The target was Type II restriction endonuclease subunit R from Helicobacter, possibly a single domain of it.

Target sequence: MQTLFNNERMILKIQEKLPYLFQLVESENSRDGKLGMEIGSARERVIIALMLYYFGKENVQTDLAITQKEIDVIVLNKPYSIKTAQTLNSIKLIWTTDTLKIQEFIESYKPNTDILFVHVCWGKEGGFYYIPSAIQQGVLTTKGKEFYFKLPKSGTNSRGVEISKLALLECIAHKDTLRIPIFWERTNNLKHSPYDKYLELWQS

Starting nanobody (VHH), numbered sequentially rather than by an antibody scheme: QLQLVESGGGLVQAGGSLRLSCTASGSIYNAGWFRQGPGKEREFVAYILYSGGTTYYADSVKGRFTISRDNAKNTLYLQMNSLKSEDTAVYYCAAHGLDNLPTEVWGKGTRVTVSS

Computed backbone of the complex, before any changes:
């Protein structure tokens, strides 16, 4: 992953194309100006396509077993989790509200999956980040569990244990986190039909 | 490099109040308070974001402690009310410098002793 984030030609390509591709994804997944619930999966596919483009199809595994819950892609035999967000907030780790399972998870938790994180910030600077599990562990160890985790709260939509917003901010700011700053500029008069791919396939 | 100096620690009776200060050598970005009690691991107390001033608290101090900041004075505060013996610890401030966001700096700490 370091080779991608240190490649100047790829950095420029990501900075140019990622806002455009995410705008296309929004046009396909919005209704009445609101983003659909599947926007995260659509954005994830854009990042997986970047992996396929840069590393080659033979070095990227995308057909993952459903039992590999924290892994979105395998690149050069290394697992990655892909997260995208417009608001810097918490990141889901496990889906449970059971107090005993929560306590057991927190007691034994050790970050073991690297994170590719995209901060989408239309009209402002966001970025594309590579956060190794070692940095995640370093924040957990230095700041402690109560800083690091956000627990499910009664009366909210939170249904599990999350990496807190504070911990995410610490991971993003960390000196050893790799980053590509991106200015999220929208393309005016985007001409995109969500039907063109299927029309082309019907015509073949 | 940003330097942090805590002050305001001391001996106080249970139910009493104390105000801690953390003075920085430069502008503070995100910052907070942590504490280490006798024979315990260091734990989170309170945190304040630079943008918007959003505050976060450990469950054990919610409603009793208030974190605040004065950006003009490069100073972070912790108002501690209704103190308990369990609050006895060395209190540390930690901050990111506004001019060097990736670097977090820790103070040397100030001792708070709550007598029963």

Every structure here was predicted, and every binding outcome was inferred from those predictions rather than measured.

## Candidate 1: Glu104 to Tyr

With Glu104 to Tyr in place, the target was predicted to be engaged far worse than by the reference, the best design so far and here the starting nanobody. Glu104, in the binder's CDR3 loop, had formed a salt bridge with target Lys143 while lying near the like-charged target Glu170. The tyrosine variant could not be placed reliably, which suggested that losing the bridge, adding a bulky ring, or both outweighed any relief from repulsion.

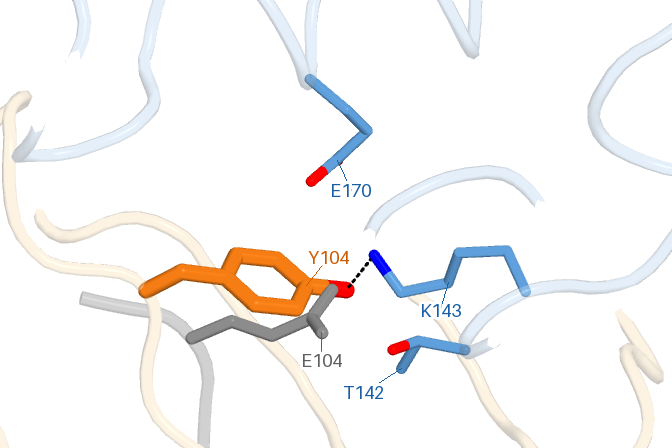
Glu104 to Tyr, with the old side chain in gray, the new one in orange, and target Thr142, Lys143 and Glu170 in blue. Dashes in these pictures mark polar contacts in a single prediction; the text counts only contacts that most of the models share.

## Candidate 2: Tyr47 to Asn

What Tyr47 to Asn did to predicted binding was weaken it greatly. In the reference, this framework tyrosine rested against target Phe147 and Leu166 and hydrogen-bonded to target Glu170. No dependable binding arrangement emerged with asparagine. Although able to form hydrogen bonds, it was probably too short and polar to stand in for the ring on that hydrophobic patch.

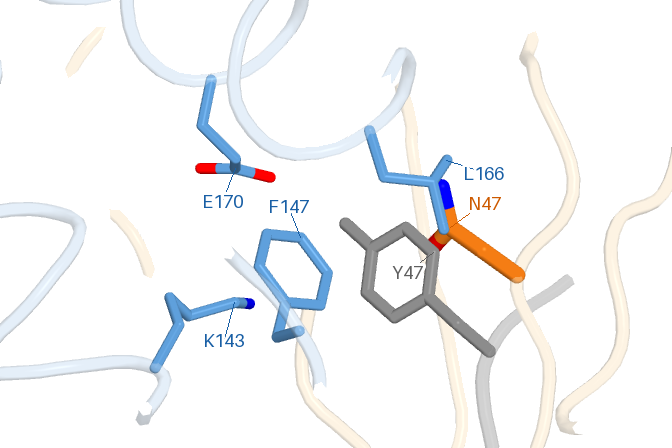
Tyr47 to Asn beside target Lys143, Phe147, Leu166 and Glu170.

## Candidate 3: Glu104 to Gln

Modelled binding of the target after Glu104 to Gln deteriorated sharply, and the binder's position became uncertain. Glutamine kept nearly the size and shape of glutamate but lacked its charge. That pointed to the salt bridge with target Lys143 as an important part of what Glu104 supplied, since added bulk could hardly explain this loss.

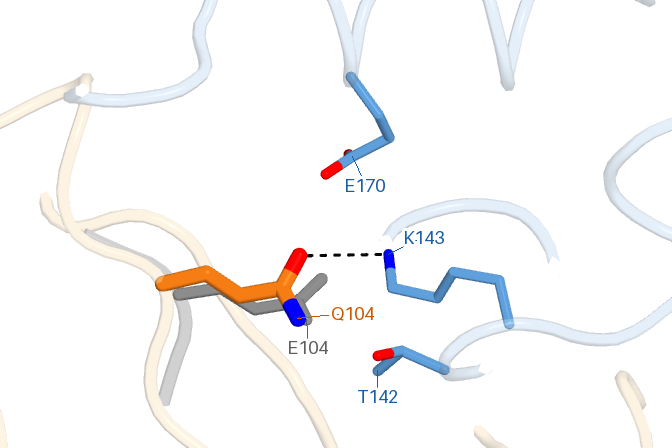
Glu104 to Gln with target Thr142, Lys143 and Glu170.

## Candidate 4: Tyr56 to Asn

Due to Tyr56 to Asn, the computed interaction was severely undermined. Tyr56, just past the binder's CDR2, had lain against target Leu166, and asparagine still did, so the contacts alone did not explain the size of the drop. A small polar amide may have covered the leucine much less effectively than an aromatic ring.

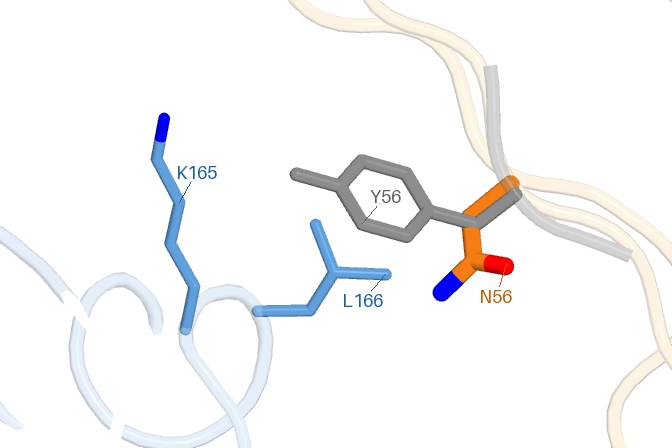
Tyr56 to Asn next to target Lys165 and Leu166.

## Candidate 5: Glu104 to Phe

Predicted binding by the Glu104 to Phe variant trailed that of the reference by a wide margin. Phenylalanine offered neither a charge for target Lys143 nor a polar group for target Glu170, and no trustworthy complex was obtained. As with tyrosine, a large ring seemed a poor match for this charged spot.

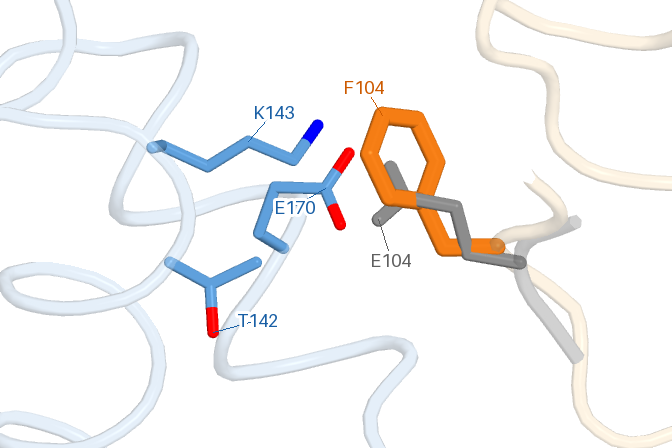
Glu104 to Phe, overlaid on the reference pose, with target Thr142, Lys143 and Glu170.

## Candidate 6: Glu104 to Arg

With Glu104 to Arg in place, the modelled binder engaged the target far worse than the reference did. Arginine could in principle have paired with target Glu170, but the prediction settled on no clear orientation. The likely cost was a long, positive side chain beside target Lys143, where the salt bridge had been.

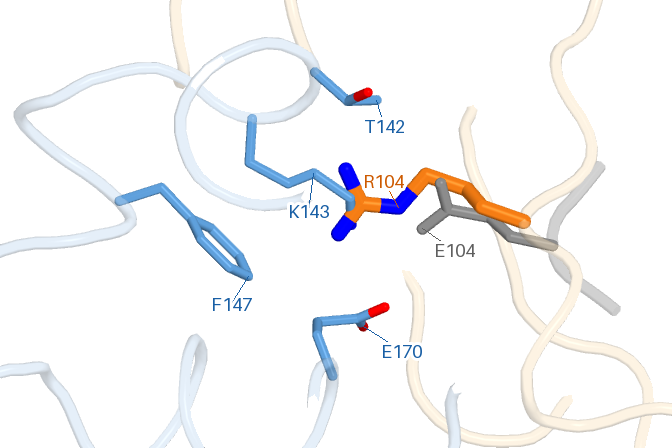
Glu104 to Arg, overlaid on the reference pose, with target Thr142, Lys143, Phe147 and Glu170.

## Candidate 7: Tyr56 to Trp

The predicted effect of Tyr56 to Trp was to weaken binding. Tryptophan kept the contact with target Leu166 and also reached target Lys165, yet the wider contact brought no benefit. The loss was milder than with asparagine, suggesting that an aromatic face helped here and that tyrosine's size or hydroxyl suited the site better.

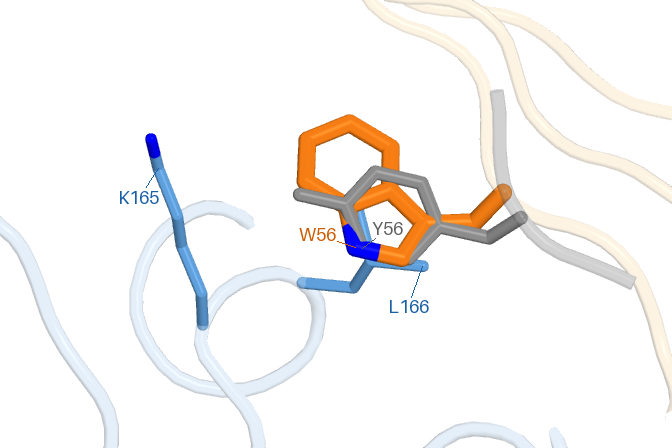
Tyr56 to Trp alongside target Lys165 and Leu166.

## Candidate 8: Glu104 to Ser

Due to Glu104 to Ser, the modelled interaction was undermined, though less than by the earlier swaps at this position. Serine hydrogen-bonded to target Lys143 and Glu170, and the like-charge pairing was gone. Its small hydroxyl apparently fitted between the charges, but those bonds did not seem to repay the lost salt bridge.

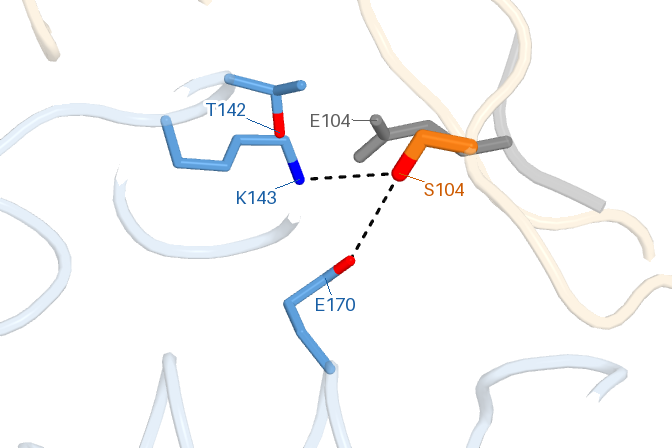
Glu104 to Ser among target Thr142, Lys143 and Glu170.

## Candidate 9: Pro102 to Leu

Expected binding by the Pro102 to Leu variant resembled that of the reference. Pro102, in CDR3, had leaned on Lys175 in a target loop, and leucine extended that contact to target Ala173 and Arg179. Touching more of this largely charged surface gave no evident advantage, and the swap was not carried forward.

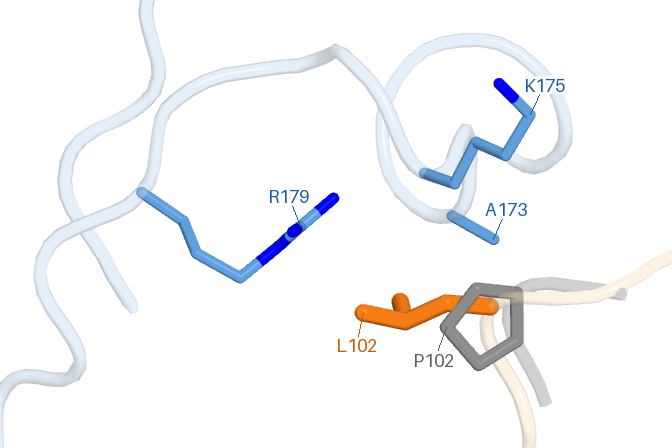
Pro102 to Leu near target Ala173, Lys175 and Arg179.

## Candidate 10: Glu104 to Ile

After Glu104 to Ile, computed binding of the target deteriorated greatly. The variant had no well-defined position on the target, so its contacts could not be read. A branched hydrocarbon could not replace the salt bridge to target Lys143, and it presumably sat poorly between that lysine and target Glu170.

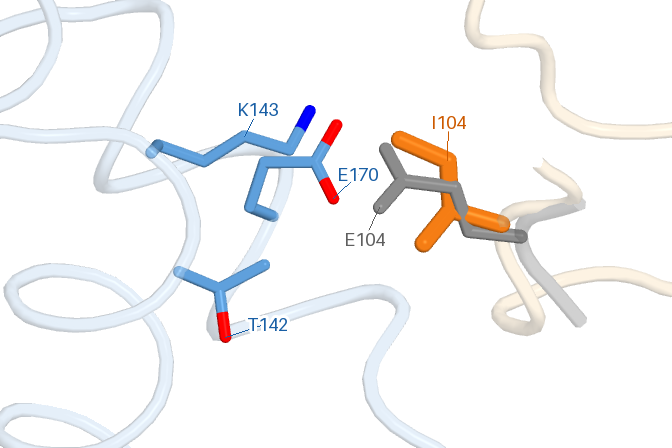
Glu104 to Ile, overlaid on the reference pose, with target Thr142, Lys143 and Glu170.

## Candidate 11: Tyr47 to Val

With Tyr47 to Val in place, predicted engagement of the target was far worse than with the reference, and the complex was left unresolved. Valine was hydrophobic but had no hydroxyl for target Glu170 and probably too little reach for target Phe147 and Leu166. Together with the asparagine result, this suggested that a small side chain of either character was not enough.

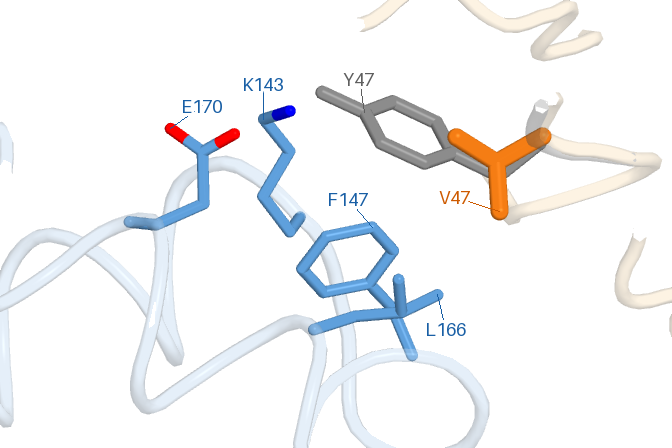
Tyr47 to Val, overlaid on the reference pose, with target Lys143, Phe147, Leu166 and Glu170.

## Candidate 12: Tyr56 to Ile

What Tyr56 to Ile did to modelled binding was weaken it severely. Isoleucine was chemically a plausible partner for target Leu166, against which the tyrosine had rested, but the binder could no longer be positioned with confidence. Hydrophobicity alone thus seemed insufficient, and the flat shape of the ring probably mattered.

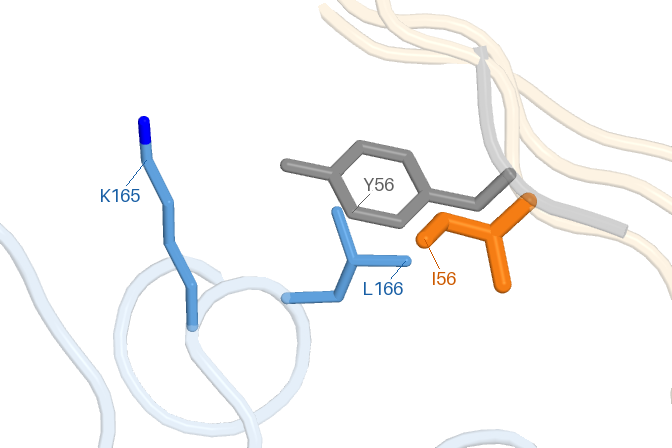
Tyr56 to Ile with target Lys165 and Leu166.

## Candidate 13: Glu104 to Thr

Predicted binding of the target after Glu104 to Thr deteriorated. Threonine lay against target Lys143 without the salt bridge, and elsewhere binder Arg42 lost its hydrogen bond to the backbone of target Thr142. As with serine, a small hydroxyl-bearing residue appeared to limit the damage without matching glutamate.

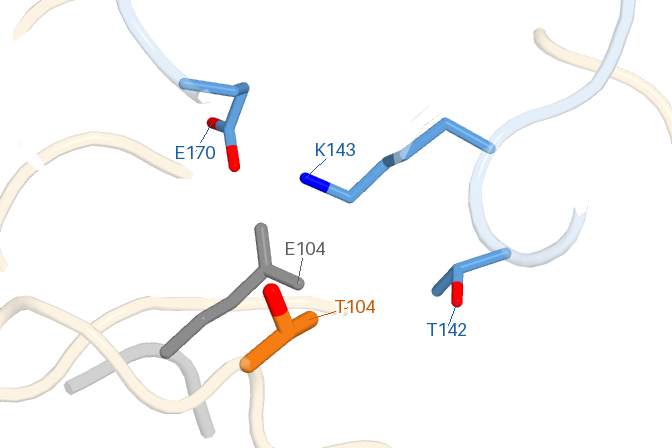
Glu104 to Thr beside target Thr142, Lys143 and Glu170.

## Candidate 14: Leu101 to Ser

Leu101 to Ser left the computed interaction essentially undisturbed. Leu101, in CDR3, had only grazed target Ala173, and serine made no lasting contact with the target. The leucine's light touch therefore seemed to contribute little. The starting nanobody remained the reference.

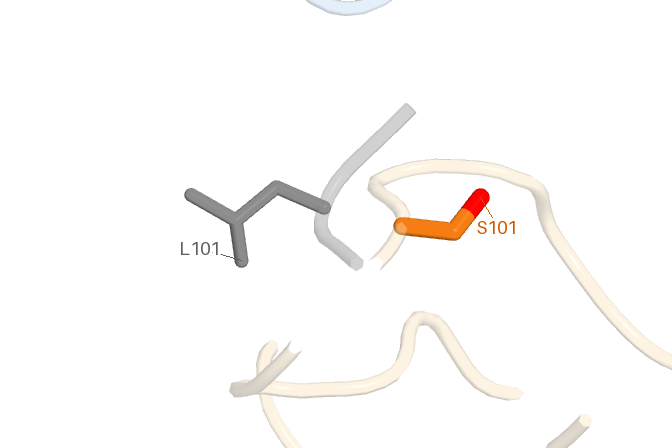
Leu101 to Ser, with the earlier binder overlaid on the new pose and no target residue near enough to draw.

## Candidate 15: Leu101 to Val

Predicted binding by the Leu101 to Val variant surpassed that of the reference. Valine, like leucine, merely brushed target Ala173, so the contacts did not explain the gain. Its branching close to the backbone, which leucine and serine lacked, may have favored a useful CDR3 shape. The swap was kept, and this candidate became the reference.

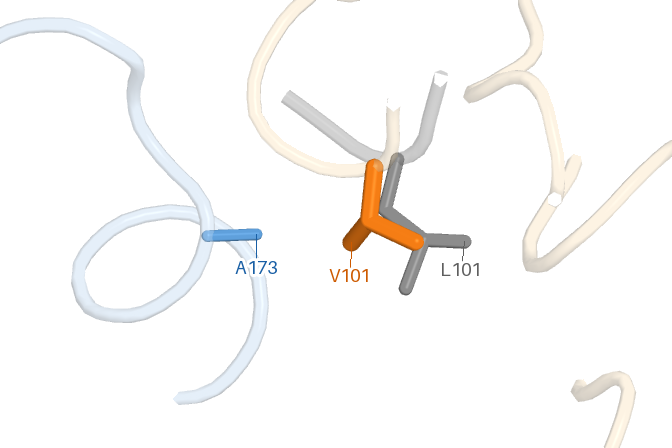
Leu101 to Val next to target Ala173.

## Candidate 16: Pro102 to Ser

With Pro102 to Ser in place, the target was predicted to be engaged better than by the Val101 reference. In that reference, Pro102 had rested on target Lys175, and their backbones had shared a hydrogen bond. Serine kept the packing but not the bond, leaving the gain without an obvious source among the contacts. Trading a rigid ring for a small polar residue may have let the loop settle more comfortably. This candidate, carrying Val101 and Ser102, became the reference.

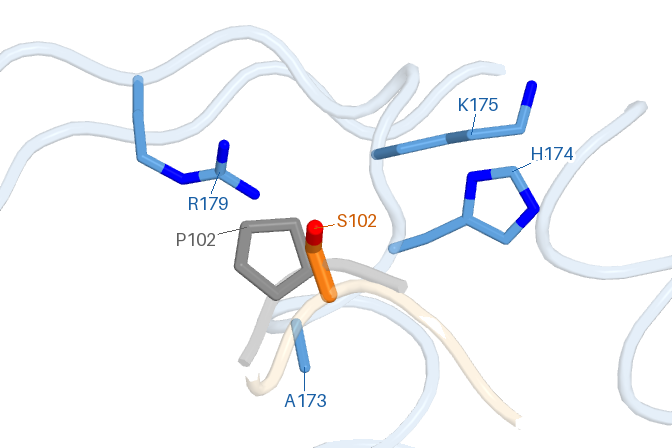
Pro102 to Ser with target Ala173, His174, Lys175 and Arg179.

## Candidate 17: Val101 to Leu

What Val101 to Leu did to expected binding was weaken it. The swap restored the original residue while retaining Ser102, showing that valine was still preferred beside its new neighbor. Both side chains made only glancing contact with target Ala173, so an effect within the binder's loop again seemed plausible. Val101 stayed.

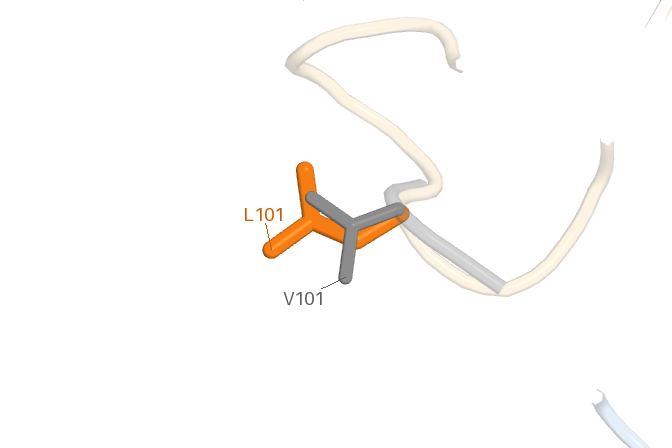
Val101 to Leu, with no target residue close enough to show.

## Candidate 18: Val101 to Asp

Modelled binding of the target after Val101 to Asp deteriorated steeply, and no reliable placement was found. Losing valine's faint contact with target Ala173 could hardly account for this, since serine had earlier been tolerated without it. The added negative charge may instead have disturbed CDR3, which already held Asp99 and Glu104. The reference was unchanged.

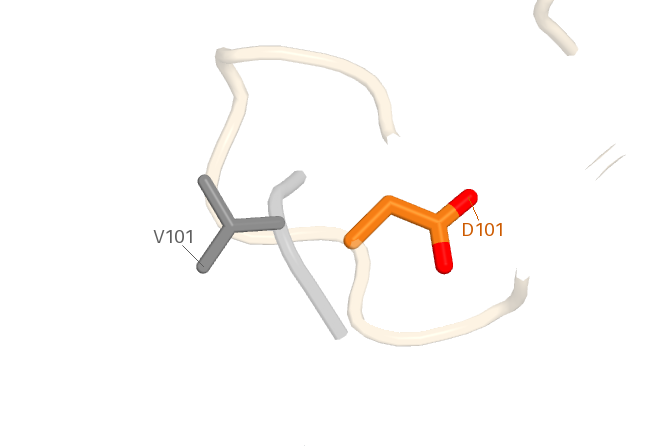
Val101 to Asp, overlaid on the reference pose, with no target residue near enough to draw.

## The resulting design

The best design overall was candidate 16, which carried Leu101 to Val and Pro102 to Ser. It was predicted to bind far better than the starting nanobody, although its modelled interface was only moderately confident and its contacts were essentially those of the start.

Final sequence: QLQLVESGGGLVQAGGSLRLSCTASGSIYNAGWFRQGPGKEREFVAYILYSGGTTYYADSVKGRFTISRDNAKNTLYLQMNSLKSEDTAVYYCAAHGLDNVSTEVWGKGTRVTVSS

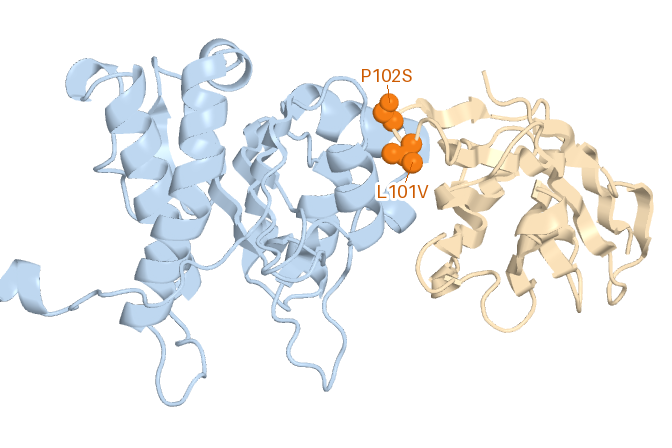
The whole final complex, with the target in pale blue, the binder in pale orange, and the changed side chains, Val101 and Ser102, as orange spheres.

## What the predictions favored

Among the positions tested, binder residues 47, 56 and 104 carried the interface. The predictions favored tyrosine at 47, with a ring for target Phe147 and Leu166 and a hydroxyl for target Glu170, and another tyrosine at 56 over target Leu166. At 104 they favored negatively charged glutamate opposite target Lys143, despite the nearby Glu170.

Other binder residues made contacts but were never swapped, so their importance remained untested. Phe34, Phe44 and Trp106 covered the target's helical stretch from Thr142 to Phe147, and binder Leu49 met target Leu169. Binder Arg42, the backbone of Asp59, and His96 hydrogen-bonded to target Thr142, Glu146 and Glu170, respectively.

The predicted gains came from the lightly engaged part of CDR3, with compact, branched valine at 101 and small, polar serine at 102. The predictions argued against small or non-aromatic residues at 47 and 56, tryptophan at 56, aspartate at 101, and any neutral or positive replacement tried at 104. Reaching more target residues with a larger side chain was not in itself rewarded.